# Side-chain replacements in a minibinder against a DUF3291 domain-containing protein

Target, a DUF3291 domain-containing protein: MLRSRWRAGPAAGAQGPVLVAITEFTARNPLHLPGIARAGFALAREWDDLEGAVGVWLWAEPGRRRTGSVSVWTGERAVRGFVRLPAHVAIMRRYRGRGSLSSATWTAERFDEREIWRTAYRRLSRAPEGAAPRP

Starting binder: DDDDDDDDDERKDRIFLRRYRQLIRTIIRLIRLYAATGGSEEELEEKIEEAILAFLEVIFEFQAN

Predicted complex (target, then binder):
């Protein structure tokens, strides 16, 4: 699995509970992966402007035609703002019908970069069935 | 300090686009090669996936810097 470096957002340094969001796209055709990766990195460049964004990793597993993100937010309001972002909506419309999208969220008691990634990696490495959230 | 971050993002985007165009040219050459030699569709798909993997490895490394 390929992973980007952490890209901090304006809420970097949040001390309390955070909301973690995983997004996974499984492409029908591996030829979609470069375009999706480009869109993802272009969107990540806007991360400094996303209110409530703690940060994000992008990831890819090309052998299984999978790519996505692990993002960390101060709460649900911040995630809803991101979901409505025109650049994000445009990506969703462009790749509709070219693969399957899944997402999951959980609350981490505090921001711990290594622990959050370890949990996300464990979830992404399992079969498509959702793993139970950690308490 | 924001100016340095913006310049770095622009450089990374230009590198991405250059590498992406190179990947597309590689994939086109692979398709033409397999059409000309009668290679199996499975072998072509495997070679395309390998090219995409190599591209993404480079991109994820550059985006981390």
């Amino acid at each position: 699995m390929l992973r980007s470096r952490w890209r901090a957002g304006p809420a970097a340094g949040a001390q309390g509970p955070v909301l973690v969001a995983i997004t996974e796209f499984t492409a029908r055709n591996p030829l979609h992966l470069p375009g999706i990766a480009r869109a993802g990195f272009a969107l990540a460049r806007e991360w400094d402007d996303l209110e409530g964004a703690v940060g994000v990793w992008l990831w890819a597993e090309p052998g299984r035609r999978r790519t996505g993100s692990v993002s960390v937010w101060t709460g649900e309001r911040a995630v809803r703002g991101f979901v409505r972002l025109p650049a994000h909506v445009a990506i969703m419309r462009r790749y509709r019908g070219r693969g399957s999208l899944s997402s999951a969220t959980w609350t981490a008691e505090r921001f711990d970069e290594r622990e959050i990634w370890r949990t996300a990696y464990r979830r992404l490495s399992r079969a498509p069935e959702g793993a139970a959230p950690r308490p | 300090d924001d100016d340095d971050d913006d310049d770095d993002d622009e450089r990374k985007d230009r590198i991405f686009l250059r590498r992406y165009r190179q990947l597309i040219r590689t994939i086109i050459r692979l398709i033409r090669l397999y059409a000309a030699t009668g290679g199996s569709e499975e072998e072509l798909e495997e070679k395309i996936e390998e090219a995409i993997l190599a591209f993404l490895e480079v991109i994820f490394e550059f985006q981390a810097n």

All structures and binding effects described here came from computation, not from experiment.

## Tyr20Leu

Replacing Tyr20, in the binder's first helix, with leucine lowered predicted affinity. The tyrosine had rested against target Pro34, and the mutant could not be placed on the target reliably. Aromatic rings stack well on proline, so the shorter, aliphatic leucine may have been a poor substitute.

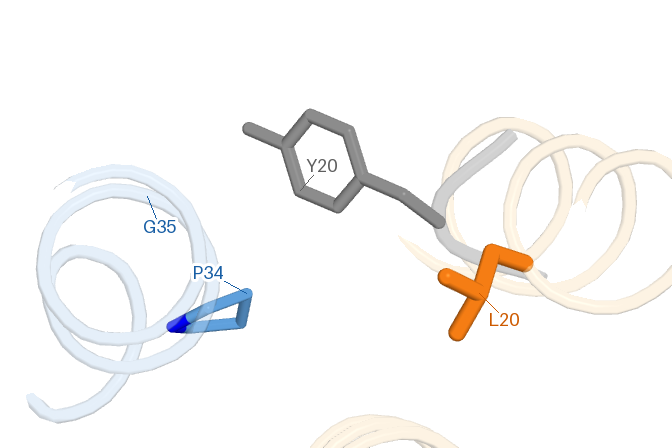
Tyr20Leu near target Pro34 and Gly35, with the old side chain in gray, the new one in orange and target residues in blue. These views use one predicted model apiece and draw its polar contacts as dashes; a bond that most other predictions lack is treated as absent in the text.

## Ile27Ala

The calculation strongly disfavored Ile27Ala, farther along the first helix. Isoleucine had made a hydrophobic contact with target Leu31, whereas the mutant had no dependable binding pose. Alanine's methyl group was probably too small to maintain that packing.

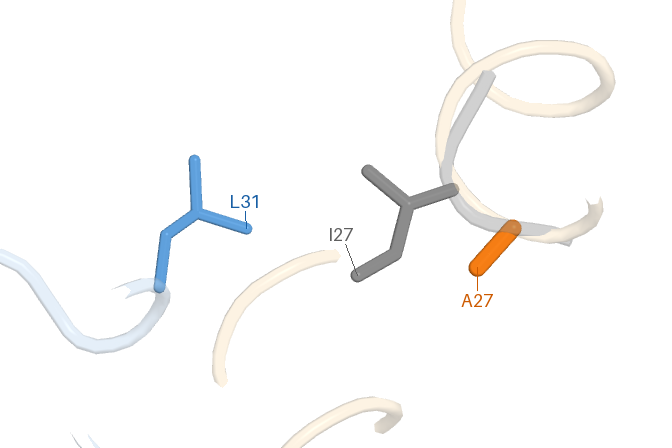
Ile27Ala beside target Leu31, with the mutant laid onto the earlier design's pose.

## Leu53Ile

Predicted affinity was much higher with Leu53Ile, in the second helix, and this mutant became the incumbent. Leucine had touched Pro62 in a target loop; isoleucine kept that contact and added target Gly63. The two side chains are isomers, which suggests that branching nearer the backbone gave a better fit to the loop.

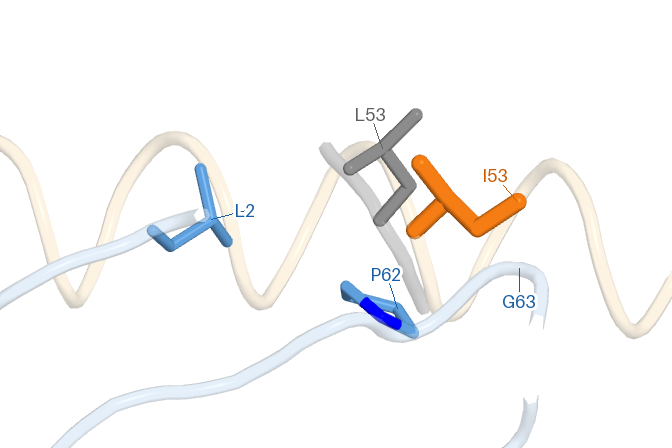
Leu53Ile with target Leu2, Pro62 and Gly63.

## Phe16Met

Phe16Met, in the first helix, gave a much lower predicted affinity than the incumbent. The ring had lain against target Ala37 and Arg38, but methionine only grazed Arg38, Phe41 and Arg45. Elsewhere, binder Tyr20 reached target Gly35 and binder Ala64 gained a hydrogen bond to target Arg5, while the binder's Asp8 lost its salt bridge to Arg5 and its Ile53 left target Gly63. A flexible chain apparently could not replace a broad, flat ring.

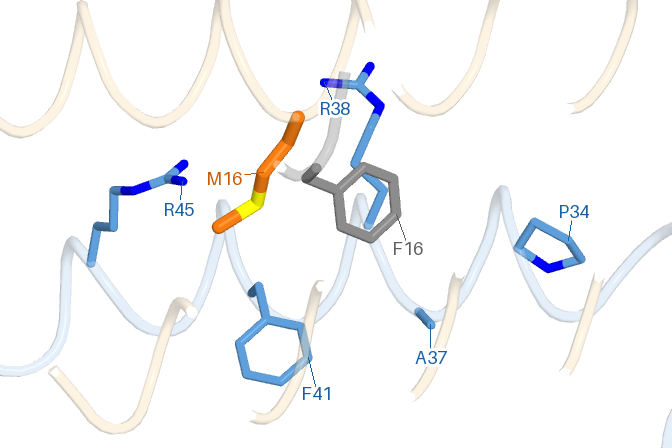
Phe16Met among target Pro34, Ala37, Arg38, Phe41 and Arg45.

## Asp13Asn

Exchanging Asp13 of the first helix for asparagine was heavily disfavored by the calculation. Aspartate had formed salt bridges with target Arg38 and Arg45, while its neutral counterpart merely leaned on Arg45. The binder's Asp8 and Ile53 again lost their links to target Arg5 and Gly63. Since the side chain's size hardly changed, the missing charge was the likely cause.

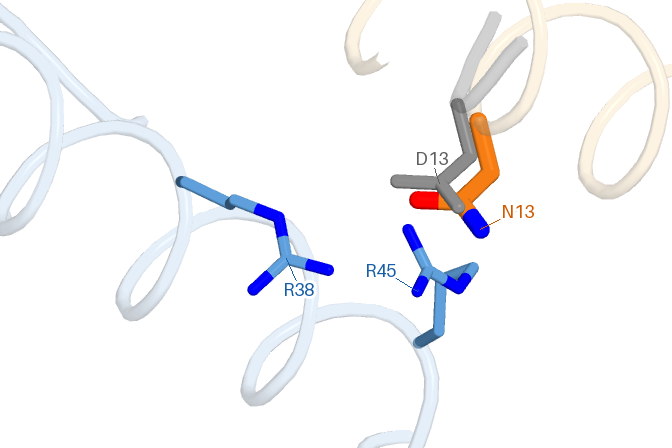
Asp13Asn with target Arg38 and Arg45.

## Asp9Glu

With Asp9Glu, one helical turn earlier, predicted affinity fell sharply. Aspartate had paired with target Arg7 while touching Arg45; the longer glutamate moved its salt bridge to Arg45. Binder Leu17 also came away from target Arg38, and binder Ile53 from target Gly63. Charge alone seemed insufficient here, because length helped decide which arginine it met.

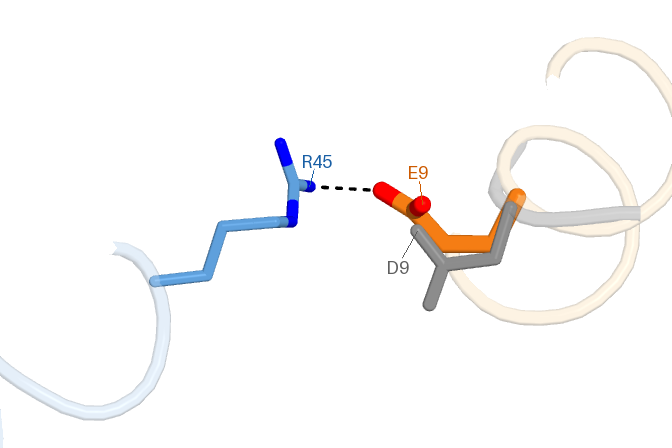
Asp9Glu beside target Arg45, with the old binder laid onto the new pose.

## Phe55Tyr

Phe55Tyr, in the second helix, was strongly disfavored by the calculation. Both rings contacted target Pro34, so the local contacts did not explain the result. The added hydroxyl may have disturbed the wider fit, as binder Asp8 and Ile53 parted from target Arg5 and Gly63.

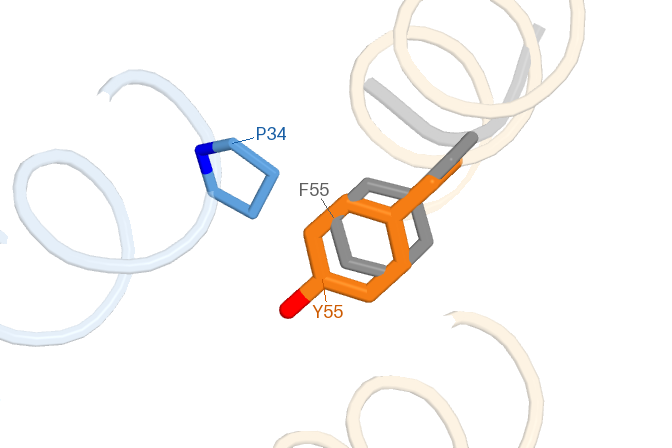
Phe55Tyr against target Pro34.

## Ile52Val

The calculation favored Ile52Val, which joined Ile53 in a new incumbent. From the second helix, isoleucine had touched target Pro30, Leu31 and Pro34, whereas valine touched Leu33 and Pro34. Removing one carbon may have let the helix settle more comfortably against this nonpolar patch.

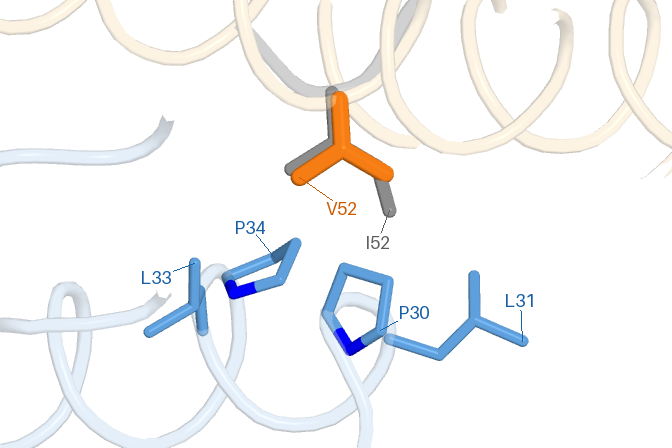
Ile52Val with target Pro30, Leu31, Leu33 and Pro34.

## Ala64Gly

Predicted affinity was lower for Ala64Gly, at the end of the second helix. Alanine had only brushed target Arg3, Ser4 and Arg5, and glycine stayed in faint contact with the last two. Binder Val52 also lost target Leu33. Glycine's flexibility may have frayed the helix, a cost that contacts alone would not reveal.

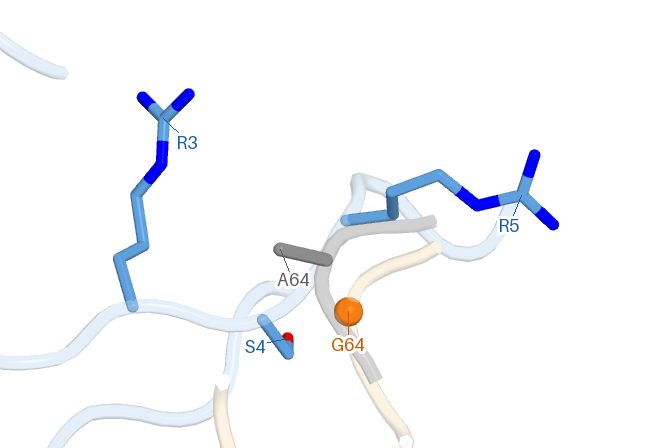
Ala64Gly near target Arg3, Ser4 and Arg5.

## Asp13Phe

Putting phenylalanine at binder position 13 greatly reduced predicted affinity. The salt bridges to target Arg38 and Arg45 gave way to nonpolar contacts with Phe41, Ala42 and Arg45. Other contacts shifted too: binder Phe16, for example, traded target Pro34 for Phe41. Together with the asparagine mutant, this suggested that packing could not make up for the lost negative charge.

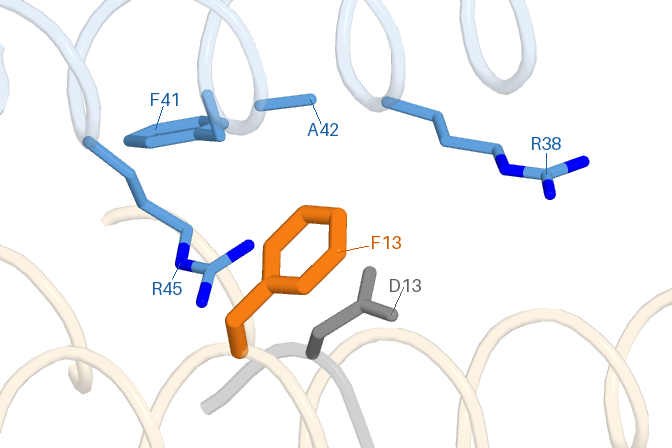
Asp13Phe among target Arg38, Phe41, Ala42 and Arg45.

## Gln63Phe

Gln63Phe, late in the binder's second helix, was disfavored by the calculation. Glutamine had contacted target Ser4 and Phe41 and shared a main-chain hydrogen bond with Arg5. Phenylalanine preserved that bond and the Phe41 contact but lost Ser4. A slender polar side chain perhaps suited this mixed surface better than a rigid ring.

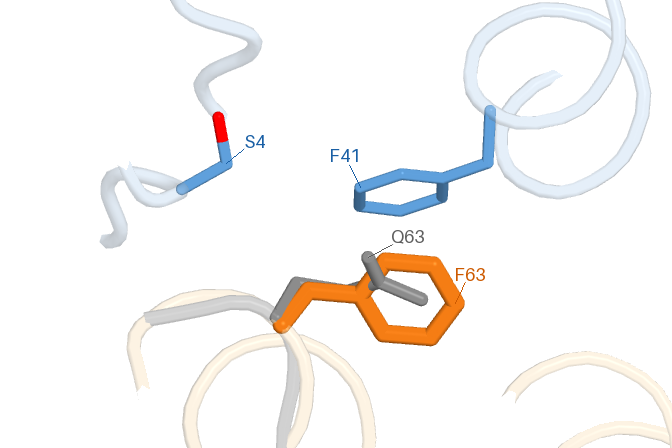
Gln63Phe with target Ser4 and Phe41.

## Val52Trp

The Val52Trp mutant had a far lower predicted affinity. Valine had nestled against target Leu33 and Pro34, but with tryptophan no trustworthy arrangement of the complex emerged. Given that valine had also outperformed isoleucine, space at this position was probably tight.

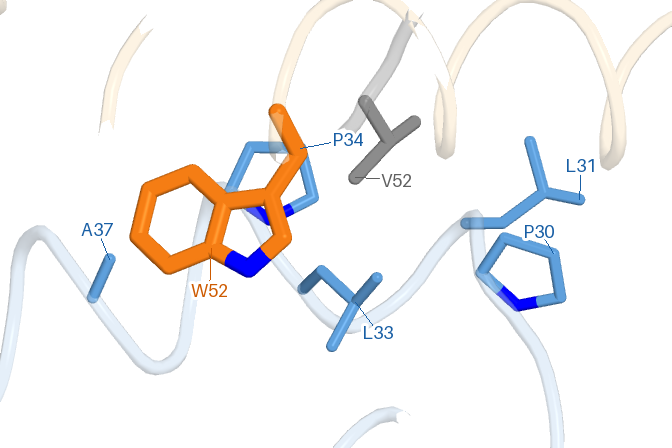
Val52Trp near target Pro30, Leu31, Leu33, Pro34 and Ala37.

## Ile53Asn

A large drop in predicted affinity followed Ile53Asn. Isoleucine had covered target Pro62 and Gly63, and asparagine reached only Pro62. Leucine had missed Gly63 as well, so the position seemed to reward isoleucine's shape, and a polar amide was probably a poor partner for the proline ring.

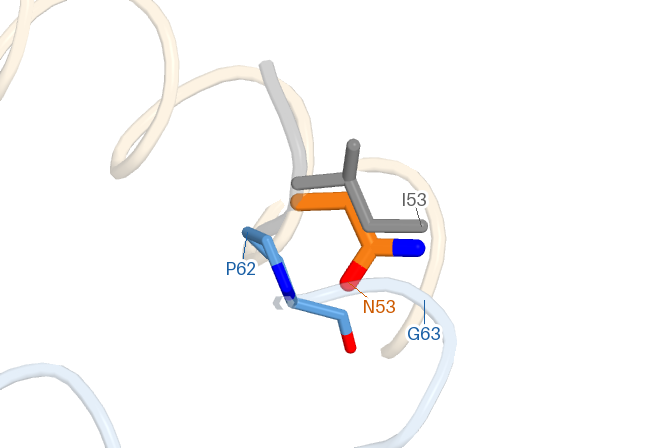
Ile53Asn beside target Pro62 and Gly63.

## Phe60Ile

The calculation heavily disfavored Phe60Ile, in the second helix. The ring had sat among target Leu2 and Arg3 from a loop, Phe41 from a helix, and Leu58, Trp59 and Ala60 from a strand. With isoleucine, the binding pose became uncertain. Phe60 probably served as an anchor in a pocket that the smaller side chain could not fill.

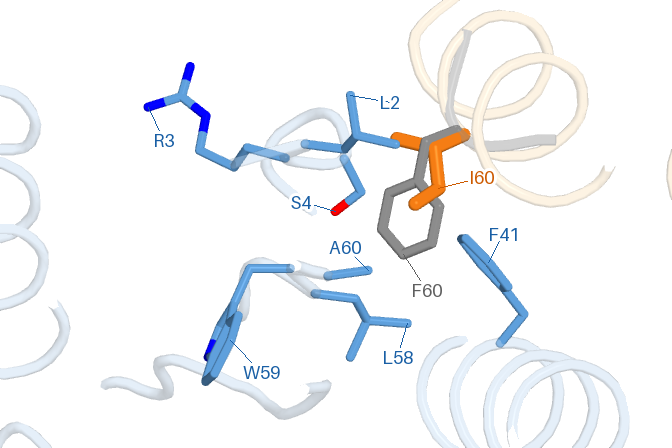
Phe60Ile surrounded by target Leu2, Arg3, Ser4, Phe41, Leu58, Trp59 and Ala60.

## Asp5Gln

Asp5Gln, early in the binder's first helix, left predicted affinity essentially unchanged, and the incumbent was kept. Aspartate had no persistent partner on the target, while glutamine reached Arg7. This peripheral contact apparently added little.

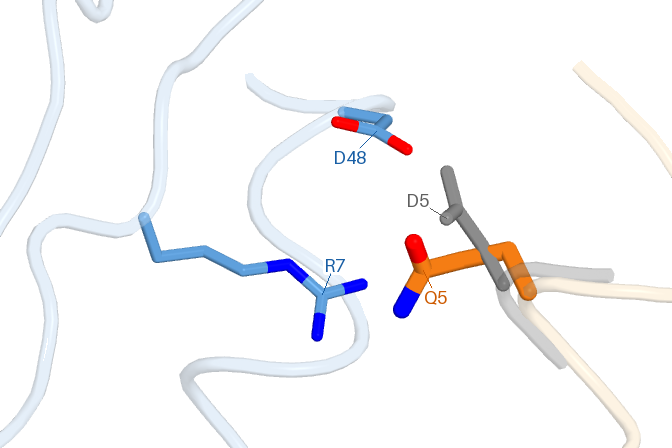
Asp5Gln near target Arg7 and Asp48.

## Asn65Gln

Predicted affinity rose with Asn65Gln, at the binder's C-terminus, and the replacement was carried forward. In the incumbent, asparagine had made only glancing contact with target Arg5; glutamine formed a hydrogen bond to it involving backbone atoms. That bond may have steadied the tail, although binder Val52 lost its contact with target Leu33.

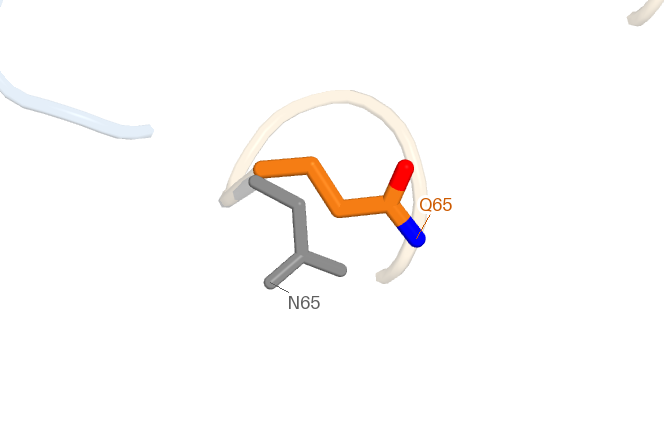
Asn65Gln, with no target residue close enough to be drawn.

## Gln63Phe revisited

Tested on the incumbent that now carried Gln65, Gln63Phe was strongly disfavored by the calculation. As before, the ring kept target Phe41 and the main-chain bond to Arg5 but gave up Ser4. This time binder Ile59 also lost its contact with Phe41, hinting that the ring crowded out a neighbor.

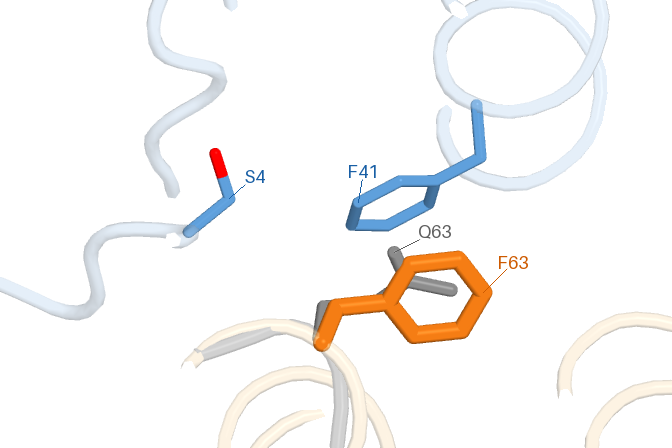
Gln63Phe in the Gln65 background, with target Ser4 and Phe41.

## The final design

The best design overall carried Ile52Val + Leu53Ile + Asn65Gln. Its interface was modelled with confidence, and its predicted affinity was much higher than that of the starting binder.

Final binder: DDDDDDDDDERKDRIFLRRYRQLIRTIIRLIRLYAATGGSEEELEEKIEEAVIAFLEVIFEFQAQ

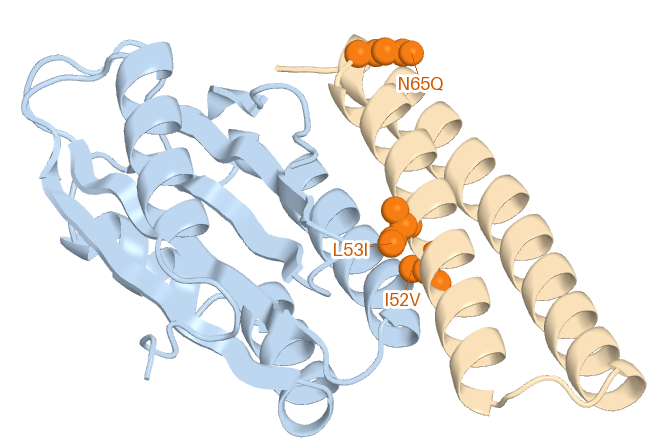
The whole final complex, with the target in pale blue, the binder in pale orange and the side chains that differ from the start as orange spheres.

## What the predictions favor against this target

The predictions favored aromatic rings at the core of the interface: binder Phe60 in the pocket lined by target Phe41, Leu58 and Trp59, Phe16 along target Arg38, and Tyr20 and Phe55 on target Pro34. Beside them, hydrophobic size and shape mattered. The calculation preferred a compact valine at binder position 52, isoleucine at 53 against target Pro62 and Gly63, and isoleucine over alanine at 27.

The target's arginines called for well-placed negative charges, with binder Asp13 pairing with Arg38 and Arg45, and Asp9 with Arg7. At the binder's C-terminal end, the predictions favored Gln63 and Gln65, both hydrogen-bonded to target Arg5, with alanine between them.

The changes to avoid, on these predictions, were replacing the rings at binder positions 16, 20 or 60 with nonaromatic chains, neutralizing Asp13, lengthening Asp9, and adding bulk at 52 or 63. A hydroxyl at 55, an amide at 53 and glycine at 64 were also disfavored.